A lone tryptophan, set in a helix near the C-terminus, marked the site on the target, a fungal BolA-like protein. The site also took in a patch of strands beside that helix and the tail that followed it. The binder was a nanobody (VHH), and residues were numbered sequentially along each chain, not by an antibody scheme.

Target sequence: MPVSKQLLESLLTEKLSPSHLEVIDTSNGCGQSFDVLVVSSLFEGKSVLQRHRLVNEAAKAEIAEIHAFSQKTYTPEQWRVMVEKQAAQESDQP

Starting nanobody: AVQLQASGGGFVQPGGSLRLSCAASGFTDRVIAYNWFRQAPGKEREFVSEIYDFGGVTYYADSVKGRFTISRDNSKNTVYLQMNSLRAEDTATYYCAKVVLIPKNWLILRYWGQGTQVTVSS

A model of the two together, with the target as the first chain:
Amino acid sequence: MPVSKQLLESLLTEKLSPSHLEVIDTSNGCGQSFDVLVVSSLFEGKSVLQRHRLVNEAAKAEIAEIHAFSQKTYTPEQWRVMVEKQAAQESDQP
Amino acid sequence: AVQLQASGGGFVQPGGSLRLSCAASGFTDRVIAYNWFRQAPGKEREFVSEIYDFGGVTYYADSVKGRFTISRDNSKNTVYLQMNSLRAEDTATYYCAKVVLIPKNWLILRYWGQGTQVTVSS
């Protein structure tokens, strides 16, 4: 059974209590390749490697079944800073 | 294109209350958050409040904490700002905004609505 976007979202939400989450199936809906972005206070004080371990452990069985899995991990403060900086630099088109 | 319409502004005496609303239309992108900003004459636009779409977490500028409440109505795609205990320094044009994520290259954009005038004066 292929891993679904919805299953992955549910598991990451349950285990990591994210304040923002994006899960993108990069295999055109086939469930074989995913990019994820996770924002969680559980990442505070942790290295990138430690954060990736937390994500991998949250969906260990599911990640083992997919061919490609990439992740971006942020604390809520890192996320707010990055969003504000990017949104301020990118002009809206009213 | 995303369209945002802020309304609910007006004239009010110090200590009064107003409720601003912001209706969003043309939404097709992944929403990160909704914002309220304000700009008084001769000043830079300043942050007032934010509500994140995921989880509903809210943030407030220190100058409005305890007096203003941001909320939303998912069924009407509308964001509100309840403003209580208004002061003369709250006089400004209030703008709502929507922050979205474009997945193609993880692009984050803020779309601004038309402003609504709030004037607090005796």

At the start, binder Ile32 (CDR1), Tyr52 (CDR2) and Ile108 (CDR3) gathered around that tryptophan, target Trp79. Other CDR3 residues reached the strands and the tail. Each variant was made from the best design so far, the working design, and compared with it. All structures, and every gain, loss or lack of effect, were computational estimates rather than measurements.

## Variant 1: positions 106 and 107

Two neighbouring CDR3 residues were replaced, Trp106 to Phe and Leu107 to Arg. The tryptophan had covered target Glu22, Ile24, Asp35, Leu37 and Lys72 on the strands, while the leucine had rested against target Glu90.

The pair was predicted to be beneficial, and both replacements entered the working design. Phe106 kept the strand contacts and added target Val36, and Arg107 formed a salt bridge with Glu90. Elsewhere, binder Ile32, Tyr52 and Trp112 picked up target Val83, Arg80 and Gln93, respectively. A better-seated ring or the new charge pairing could have been responsible, but their shares could not be separated.

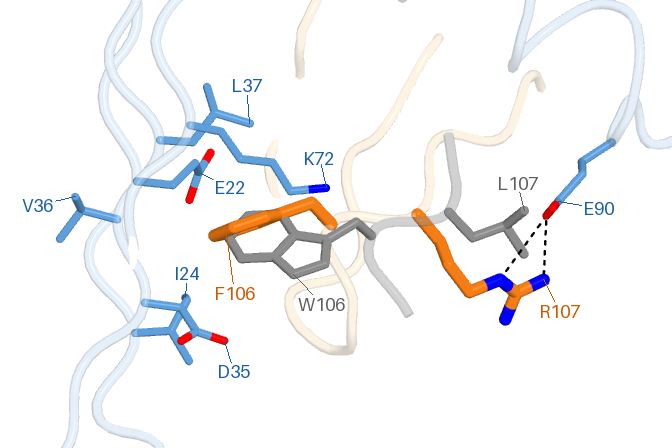
Trp106 to Phe and Leu107 to Arg, with old side chains in gray, new ones in orange, and target residues including Ile24, Val36, Leu37 and Glu90 in blue. Throughout, dashed lines are the polar contacts of just the one model drawn; the text counts only contacts that most of the models share.

## Variant 2: positions 106 and 110

This variant combined Phe106 to Asn with Arg110 to Lys, both in CDR3. Phe106 had spanned the strand patch. Arg110 had made a salt bridge with target Glu84, touched Ala87 and shared a backbone hydrogen bond with Asp92.

The prediction was strongly deleterious, and the nanobody could not be placed reliably on the target. A small, polar asparagine probably could not cover the surface the ring had covered, and lysine may have reached Glu84 less well. Either replacement could have done the damage.

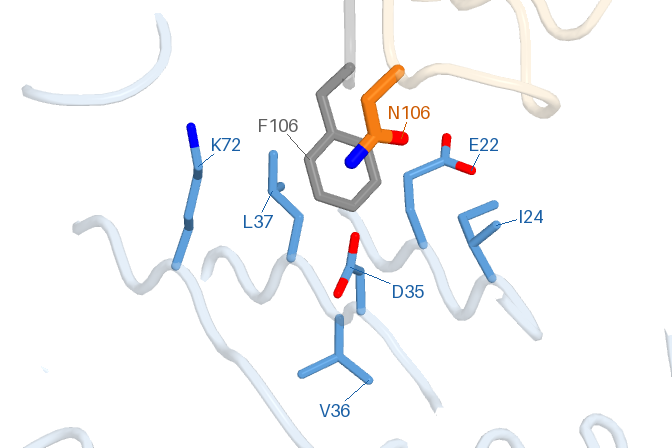
Phe106 to Asn, laid onto the earlier design's pose, with target Glu22, Ile24, Asp35, Val36, Leu37 and Lys72.

## Variant 3: position 106

Phe106 to Leu exchanged the ring lying across target Glu22, Ile24, Asp35, Val36, Leu37 and Lys72 for a branched aliphatic group.

It was predicted to be deleterious, so Phe106 stayed. Leu106 reached only Ile24, and binder Pro103 lost its own contact with that residue. Hydrophobicity alone seemed insufficient for a patch that apparently suited a broad, flat ring.

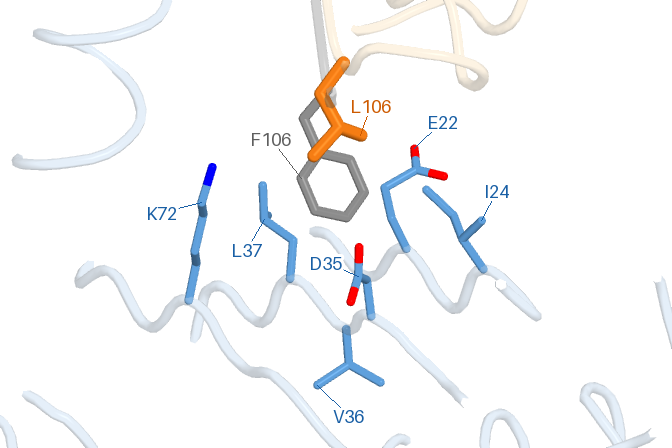
Phe106 to Leu beside the target strands, including Glu22, Ile24, Leu37 and Lys72.

## Variant 4: positions 55 and 108

Gly55 to Asn in CDR2 came with Ile108 to Ala in CDR3. The glycine had no lasting contact with the target. The isoleucine had lain along the target helix against Trp79, Met82, Val83, Gln86 and Ala87.

Together they were predicted to be deleterious, and the variant was set aside. The nanobody shifted, with Ala108 retaining Trp79 and Val83 and making a backbone hydrogen bond to Gln86. Asn55 hydrogen-bonded to the backbone of target Pro18, and binder Tyr52 and Tyr59 reached target Ser19, while binder Ile32 came off Val83 and Tyr52 came off target Arg80. Reduced packing on the helix was a plausible cause, though this variant isolated neither replacement.

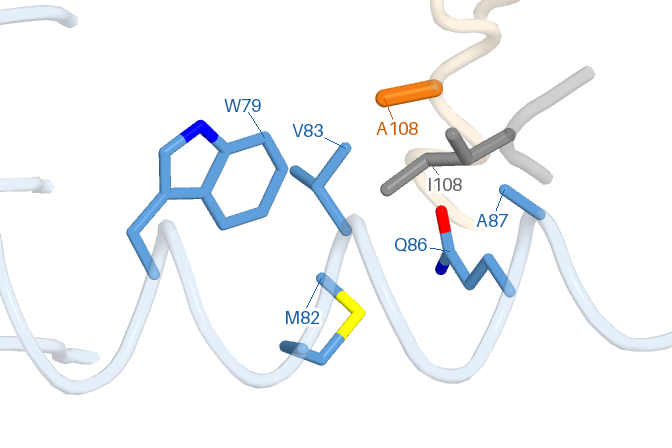
Ile108 to Ala against target Trp79, Met82, Val83, Gln86 and Ala87.

## Variant 5: positions 59 and 107

The replacements were Tyr59 to Phe in CDR2 and Arg107 to Gln in CDR3. Tyr59 had leaned on target Arg80, and Arg107 had paired with target Glu90.

A strongly deleterious effect was predicted, and neither was kept. No trustworthy arrangement of the complex emerged. The missing hydroxyl, the missing positive charge or both may have mattered. Since the starting design had docked with leucine at 107, the lost salt bridge was not an obviously complete explanation.

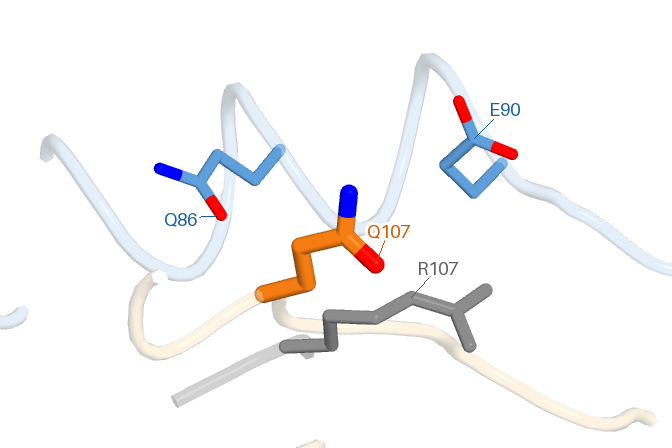
Arg107 to Gln near target Gln86 and Glu90.

## Variant 6: position 32

Ile32 to Val shortened a CDR1 side chain that touched target Trp79 and Val83.

The replacement was predicted to be about neutral, and the working design retained isoleucine. Valine reached the same residues, suggesting that the extra carbon of isoleucine contributed little.

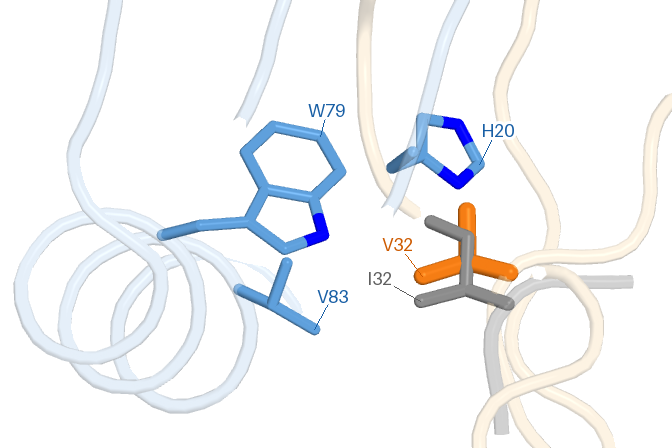
Ile32 to Val with target His20, Trp79 and Val83.

## Variant 7: position 108

Ile108 to Glu put a carboxylate where CDR3 had met target Trp79, Met82, Val83, Gln86 and Ala87.

This was predicted to be highly deleterious and was dropped. The modelled complex was too uncertain to yield contacts. Burying a charge against this largely nonpolar helix face would probably have cost hydration with little in return.

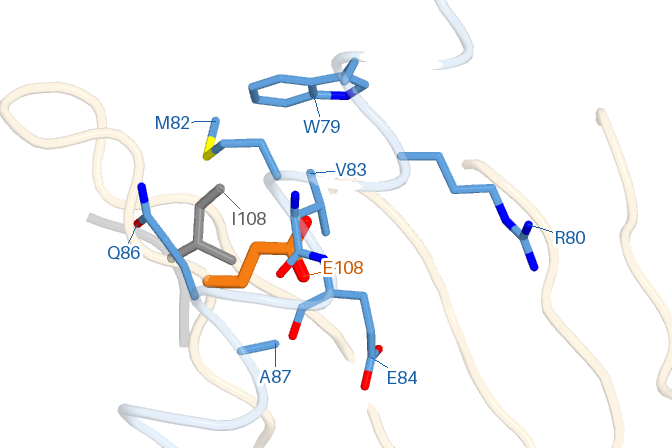
Ile108 to Glu, laid onto the earlier design's pose, beside target helix residues including Trp79, Met82, Val83 and Glu84.

## Variant 8: position 108

Ile108 to Ala was now made alone, leaving a methyl group in place of the side chain that had covered the target helix from Trp79 to Ala87.

The computed effect was strongly deleterious, with no dependable binding geometry, and Ile108 remained. Alanine added no charge, so the position appeared to need bulk as well as nonpolar character. The milder loss in variant 4 suggested that the accompanying replacement there had partly compensated.

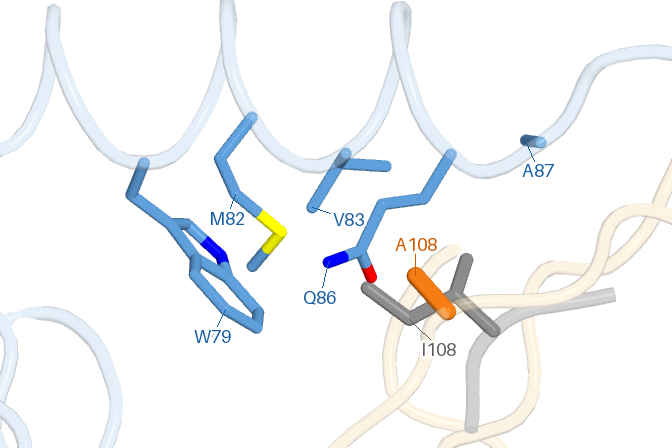
Ile108 to Ala with target Trp79, Met82, Val83, Gln86 and Ala87.

## Variant 9: position 54

In CDR2, Phe54 to Leu replaced a ring that rested on target Pro18, Ser19 and His20.

The prediction was essentially neutral, and Phe54 was left in place. Leu54 touched only Ser19. The lost contacts were apparently worth little, in contrast to those lost through the same exchange at binder position 106.

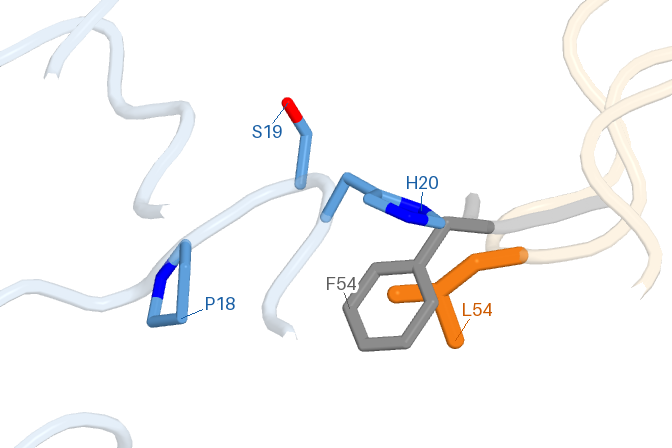
Phe54 to Leu next to target Pro18, Ser19 and His20.

## Variant 10: position 110

Arg110 to Tyr altered the CDR3 residue that had paired with target Glu84, contacted Ala87 and bonded through its backbone to Asp92.

The variant was predicted to be severely deleterious and went no further. It gave no reliable placement on the target. Tyrosine could not supply the salt bridge, and its rigid ring may have fitted poorly where a flexible arginine had lain.

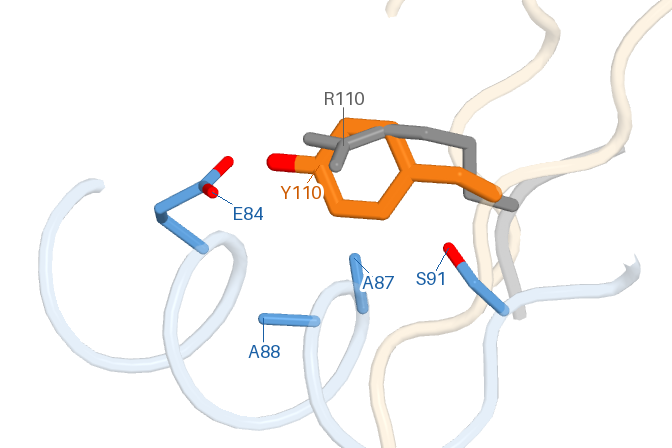
Arg110 to Tyr, laid onto the earlier design's pose, with target Glu84, Ala87, Ala88 and Ser91.

## Variant 11: position 109

Leu109 to Tyr changed a CDR3 residue whose only partner had been Glu90 in the target's tail.

A beneficial effect was predicted, and Tyr109 joined the working design. It lay along target Glu90, Ser91 and Asp92 and hydrogen-bonded to the backbone of Ser91 and Asp92. Binder Arg110 gained a backbone hydrogen bond with Glu90, while binder Val99 and Tyr52 reached target Ala87 and Val83, respectively. Tyrosine probably suited this polar loop because it offered both a packing surface and hydrogen bonding.

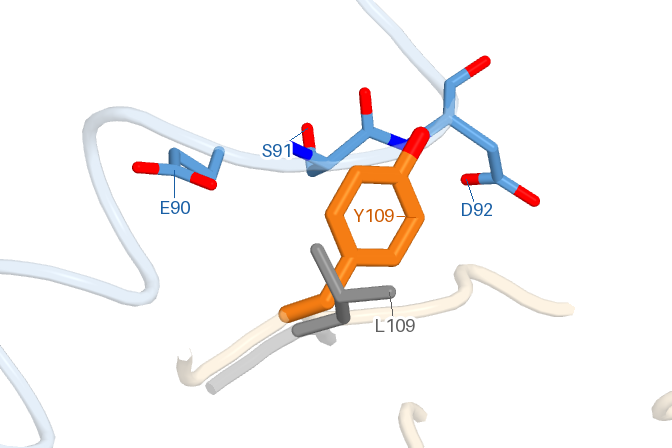
Leu109 to Tyr alongside target Glu90, Ser91 and Asp92.

## Variant 12: position 32

Ile32 to Val was repeated with Tyr109 present. The isoleucine still sat against target Trp79 and Val83.

Again the effect was predicted to be roughly neutral, and Ile32 stayed. Valine preserved those contacts, although binder Tyr52 slipped away from Val83. Either branched side chain seemed adequate here.

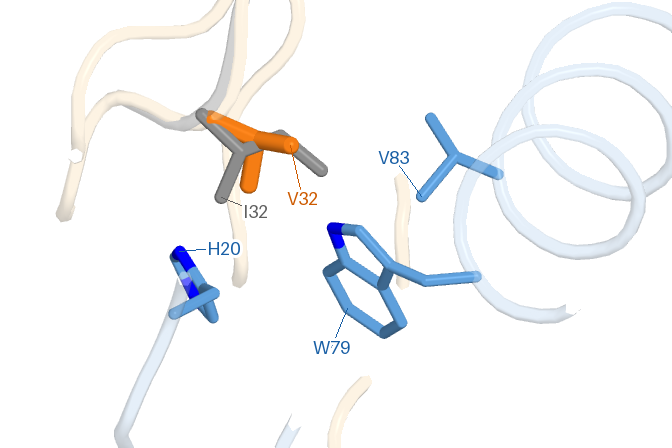
Ile32 to Val near target His20, Trp79 and Val83.

## Variant 13: position 105

Asn105 to Asp added a negative charge at a CDR3 position with no persistent target contact.

It was predicted to be deleterious and was not adopted. Asp105 also stayed clear of the target, but binder Ile32, Tyr52 and Val99 lost their respective contacts with target Trp79, Val83 and Ala87, while binder Phe54 gained target Pro18. Local contacts did not explain the result. An altered loop shape or longer-range repulsion from the site's acidic residues was possible.

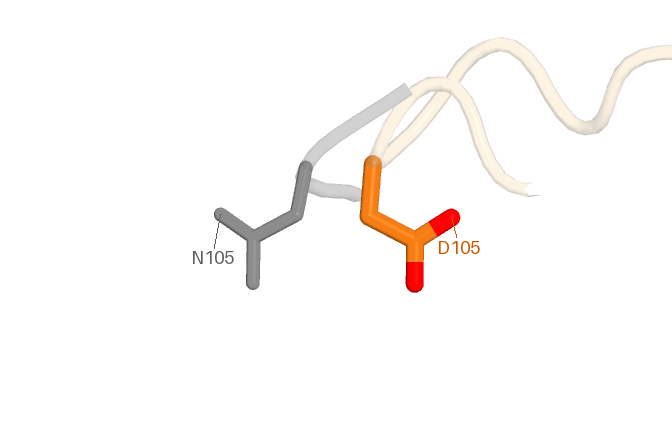
Asn105 to Asp, with no target residue close enough to be drawn.

## Variant 14: positions 30 and 109

Arg30 to Lys in CDR1 was paired with Tyr109 to Asn in CDR3. Arg30 had lain against target Glu22 in a salt bridge, and Tyr109 had held the target tail from Glu90 to Asp92.

The combination was predicted to be strongly deleterious and was discarded. Lys30 kept the salt bridge and touched target His20, but Asn109 only grazed Glu90. Backbone hydrogen bonds from binder Arg110 to Glu90 and binder Trp112 to Asp92 disappeared, as did the contact of binder Val99 with target Ala87. The loosened tail looked the likelier cause, although a cost from Lys30 could not be excluded.

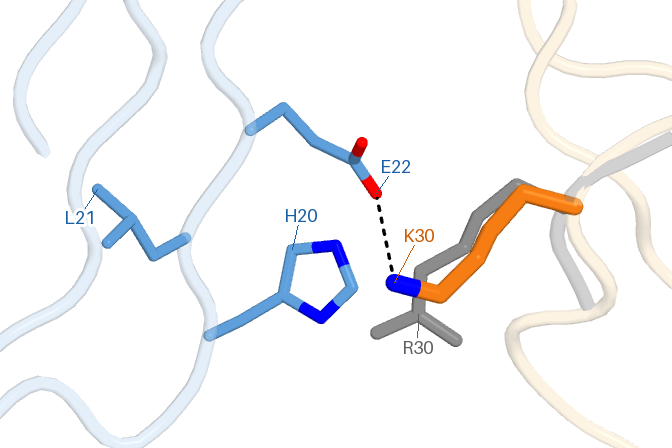
Arg30 to Lys with target His20, Leu21 and Glu22.

## Variant 15: positions 32 and 101

Ile32 to Phe in CDR1 and Leu101 to Phe in CDR3 introduced rings at positions that both touched target Trp79. Ile32 had also contacted target Val83, and Leu101 target Glu22.

The predicted outcome was highly deleterious, so both original residues stayed. The nanobody found no convincing orientation on the target. Crowding around Trp79 was a reasonable guess, but neither ring was tested alone.

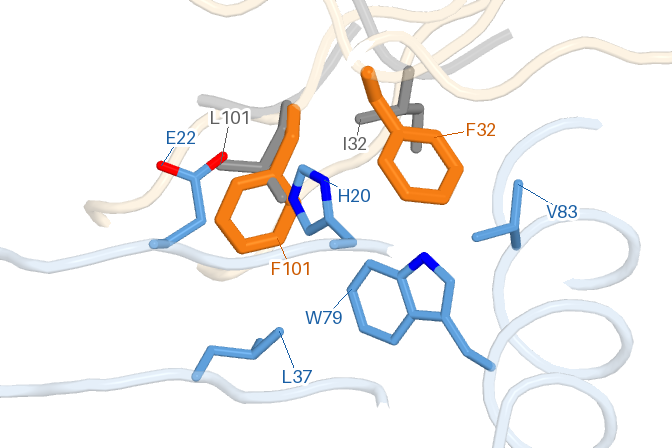
Ile32 to Phe and Leu101 to Phe among target His20, Glu22, Leu37, Trp79 and Val83.

## Variant 16: position 55

Gly55 to Asn was made by itself, adding a side chain at a CDR2 position that had no steady partner on the target.

The replacement was predicted to be strongly beneficial and was carried into the working design. Asn55 settled against target Ser19, and binder Phe54 extended to target Leu21. Binder Glu50 no longer sat close to the like-charged target Glu84, though binder Tyr52 lost target Val83. A better-seated CDR2 and less repulsion may both have helped, but these modest changes explained so large a gain only in part.

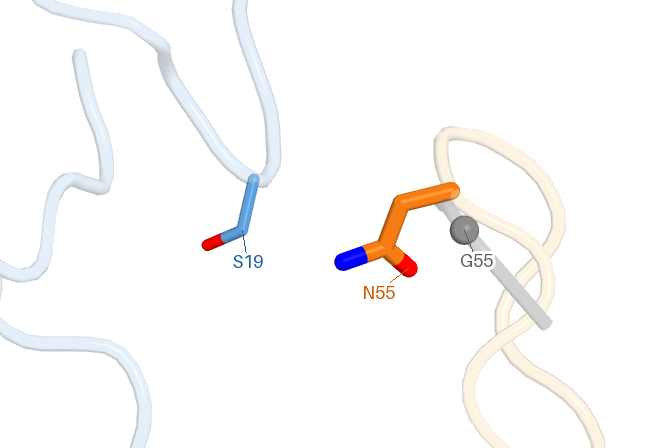
Gly55 to Asn beside target Ser19.

## Variant 17: position 52

Tyr52 to Lys replaced the CDR2 ring that lay against target Arg80 with a flexible, positively charged chain.

A strongly deleterious result was predicted, and Tyr52 was retained. Lys52 made no lasting target contact. Arg80 also lost its salt bridge with binder Glu50 and its contact with binder Tyr59, and binder Asn55 left target Ser19. Removing the ring and placing a positive charge near the arginine probably unsettled much of CDR2.

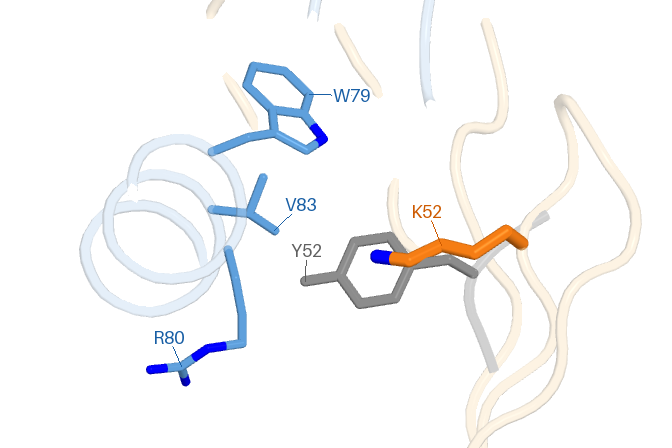
Tyr52 to Lys with target Trp79, Arg80 and Val83.

## The resulting design

The best design was variant 16, which carried Gly55 to Asn, Trp106 to Phe, Leu107 to Arg and Leu109 to Tyr. It was predicted to be far better than the start, and its interface was modelled with confidence.

Final nanobody: AVQLQASGGGFVQPGGSLRLSCAASGFTDRVIAYNWFRQAPGKEREFVSEIYDFNGVTYYADSVKGRFTISRDNSKNTVYLQMNSLRAEDTATYYCAKVVLIPKNFRIYRYWGQGTQVTVSS

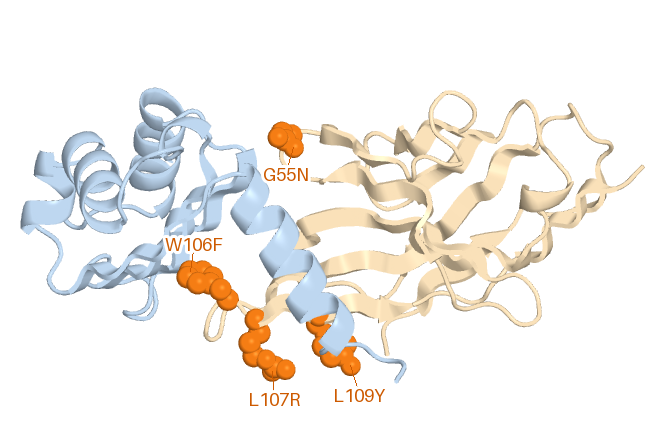
The whole final complex, with the target in pale blue, the binder in pale orange and the side chains that differ from the start as orange spheres.

## What the predictions favored

The predictions favored a CDR3 that engaged the target's strands, helix and tail together. That meant an aromatic ring at binder position 106 over the strands, a bulky nonpolar side chain at 108 against target Trp79 and Val83, and tyrosine at 109 along the tail backbone. Arginine was favored at 110 opposite target Glu84. Arginine at 107 complemented target Glu90, although its contribution was never isolated.

In CDR2, the preferred arrangement surrounded target Arg80 with binder Glu50, Tyr52 and Tyr59, and placed asparagine at 55 beside target Ser19. Binder position 32 accepted isoleucine or valine, and position 54 accepted phenylalanine or leucine.

The predictions argued against shrinking or charging binder position 108, removing the ring at 106, and placing tyrosine at 110, lysine at 52 or aspartate at 105. Paired replacements gave less certain warnings against a short side chain at 109, added rings at 32 and 101, and losing the hydroxyl at 59 together with the charge at 107.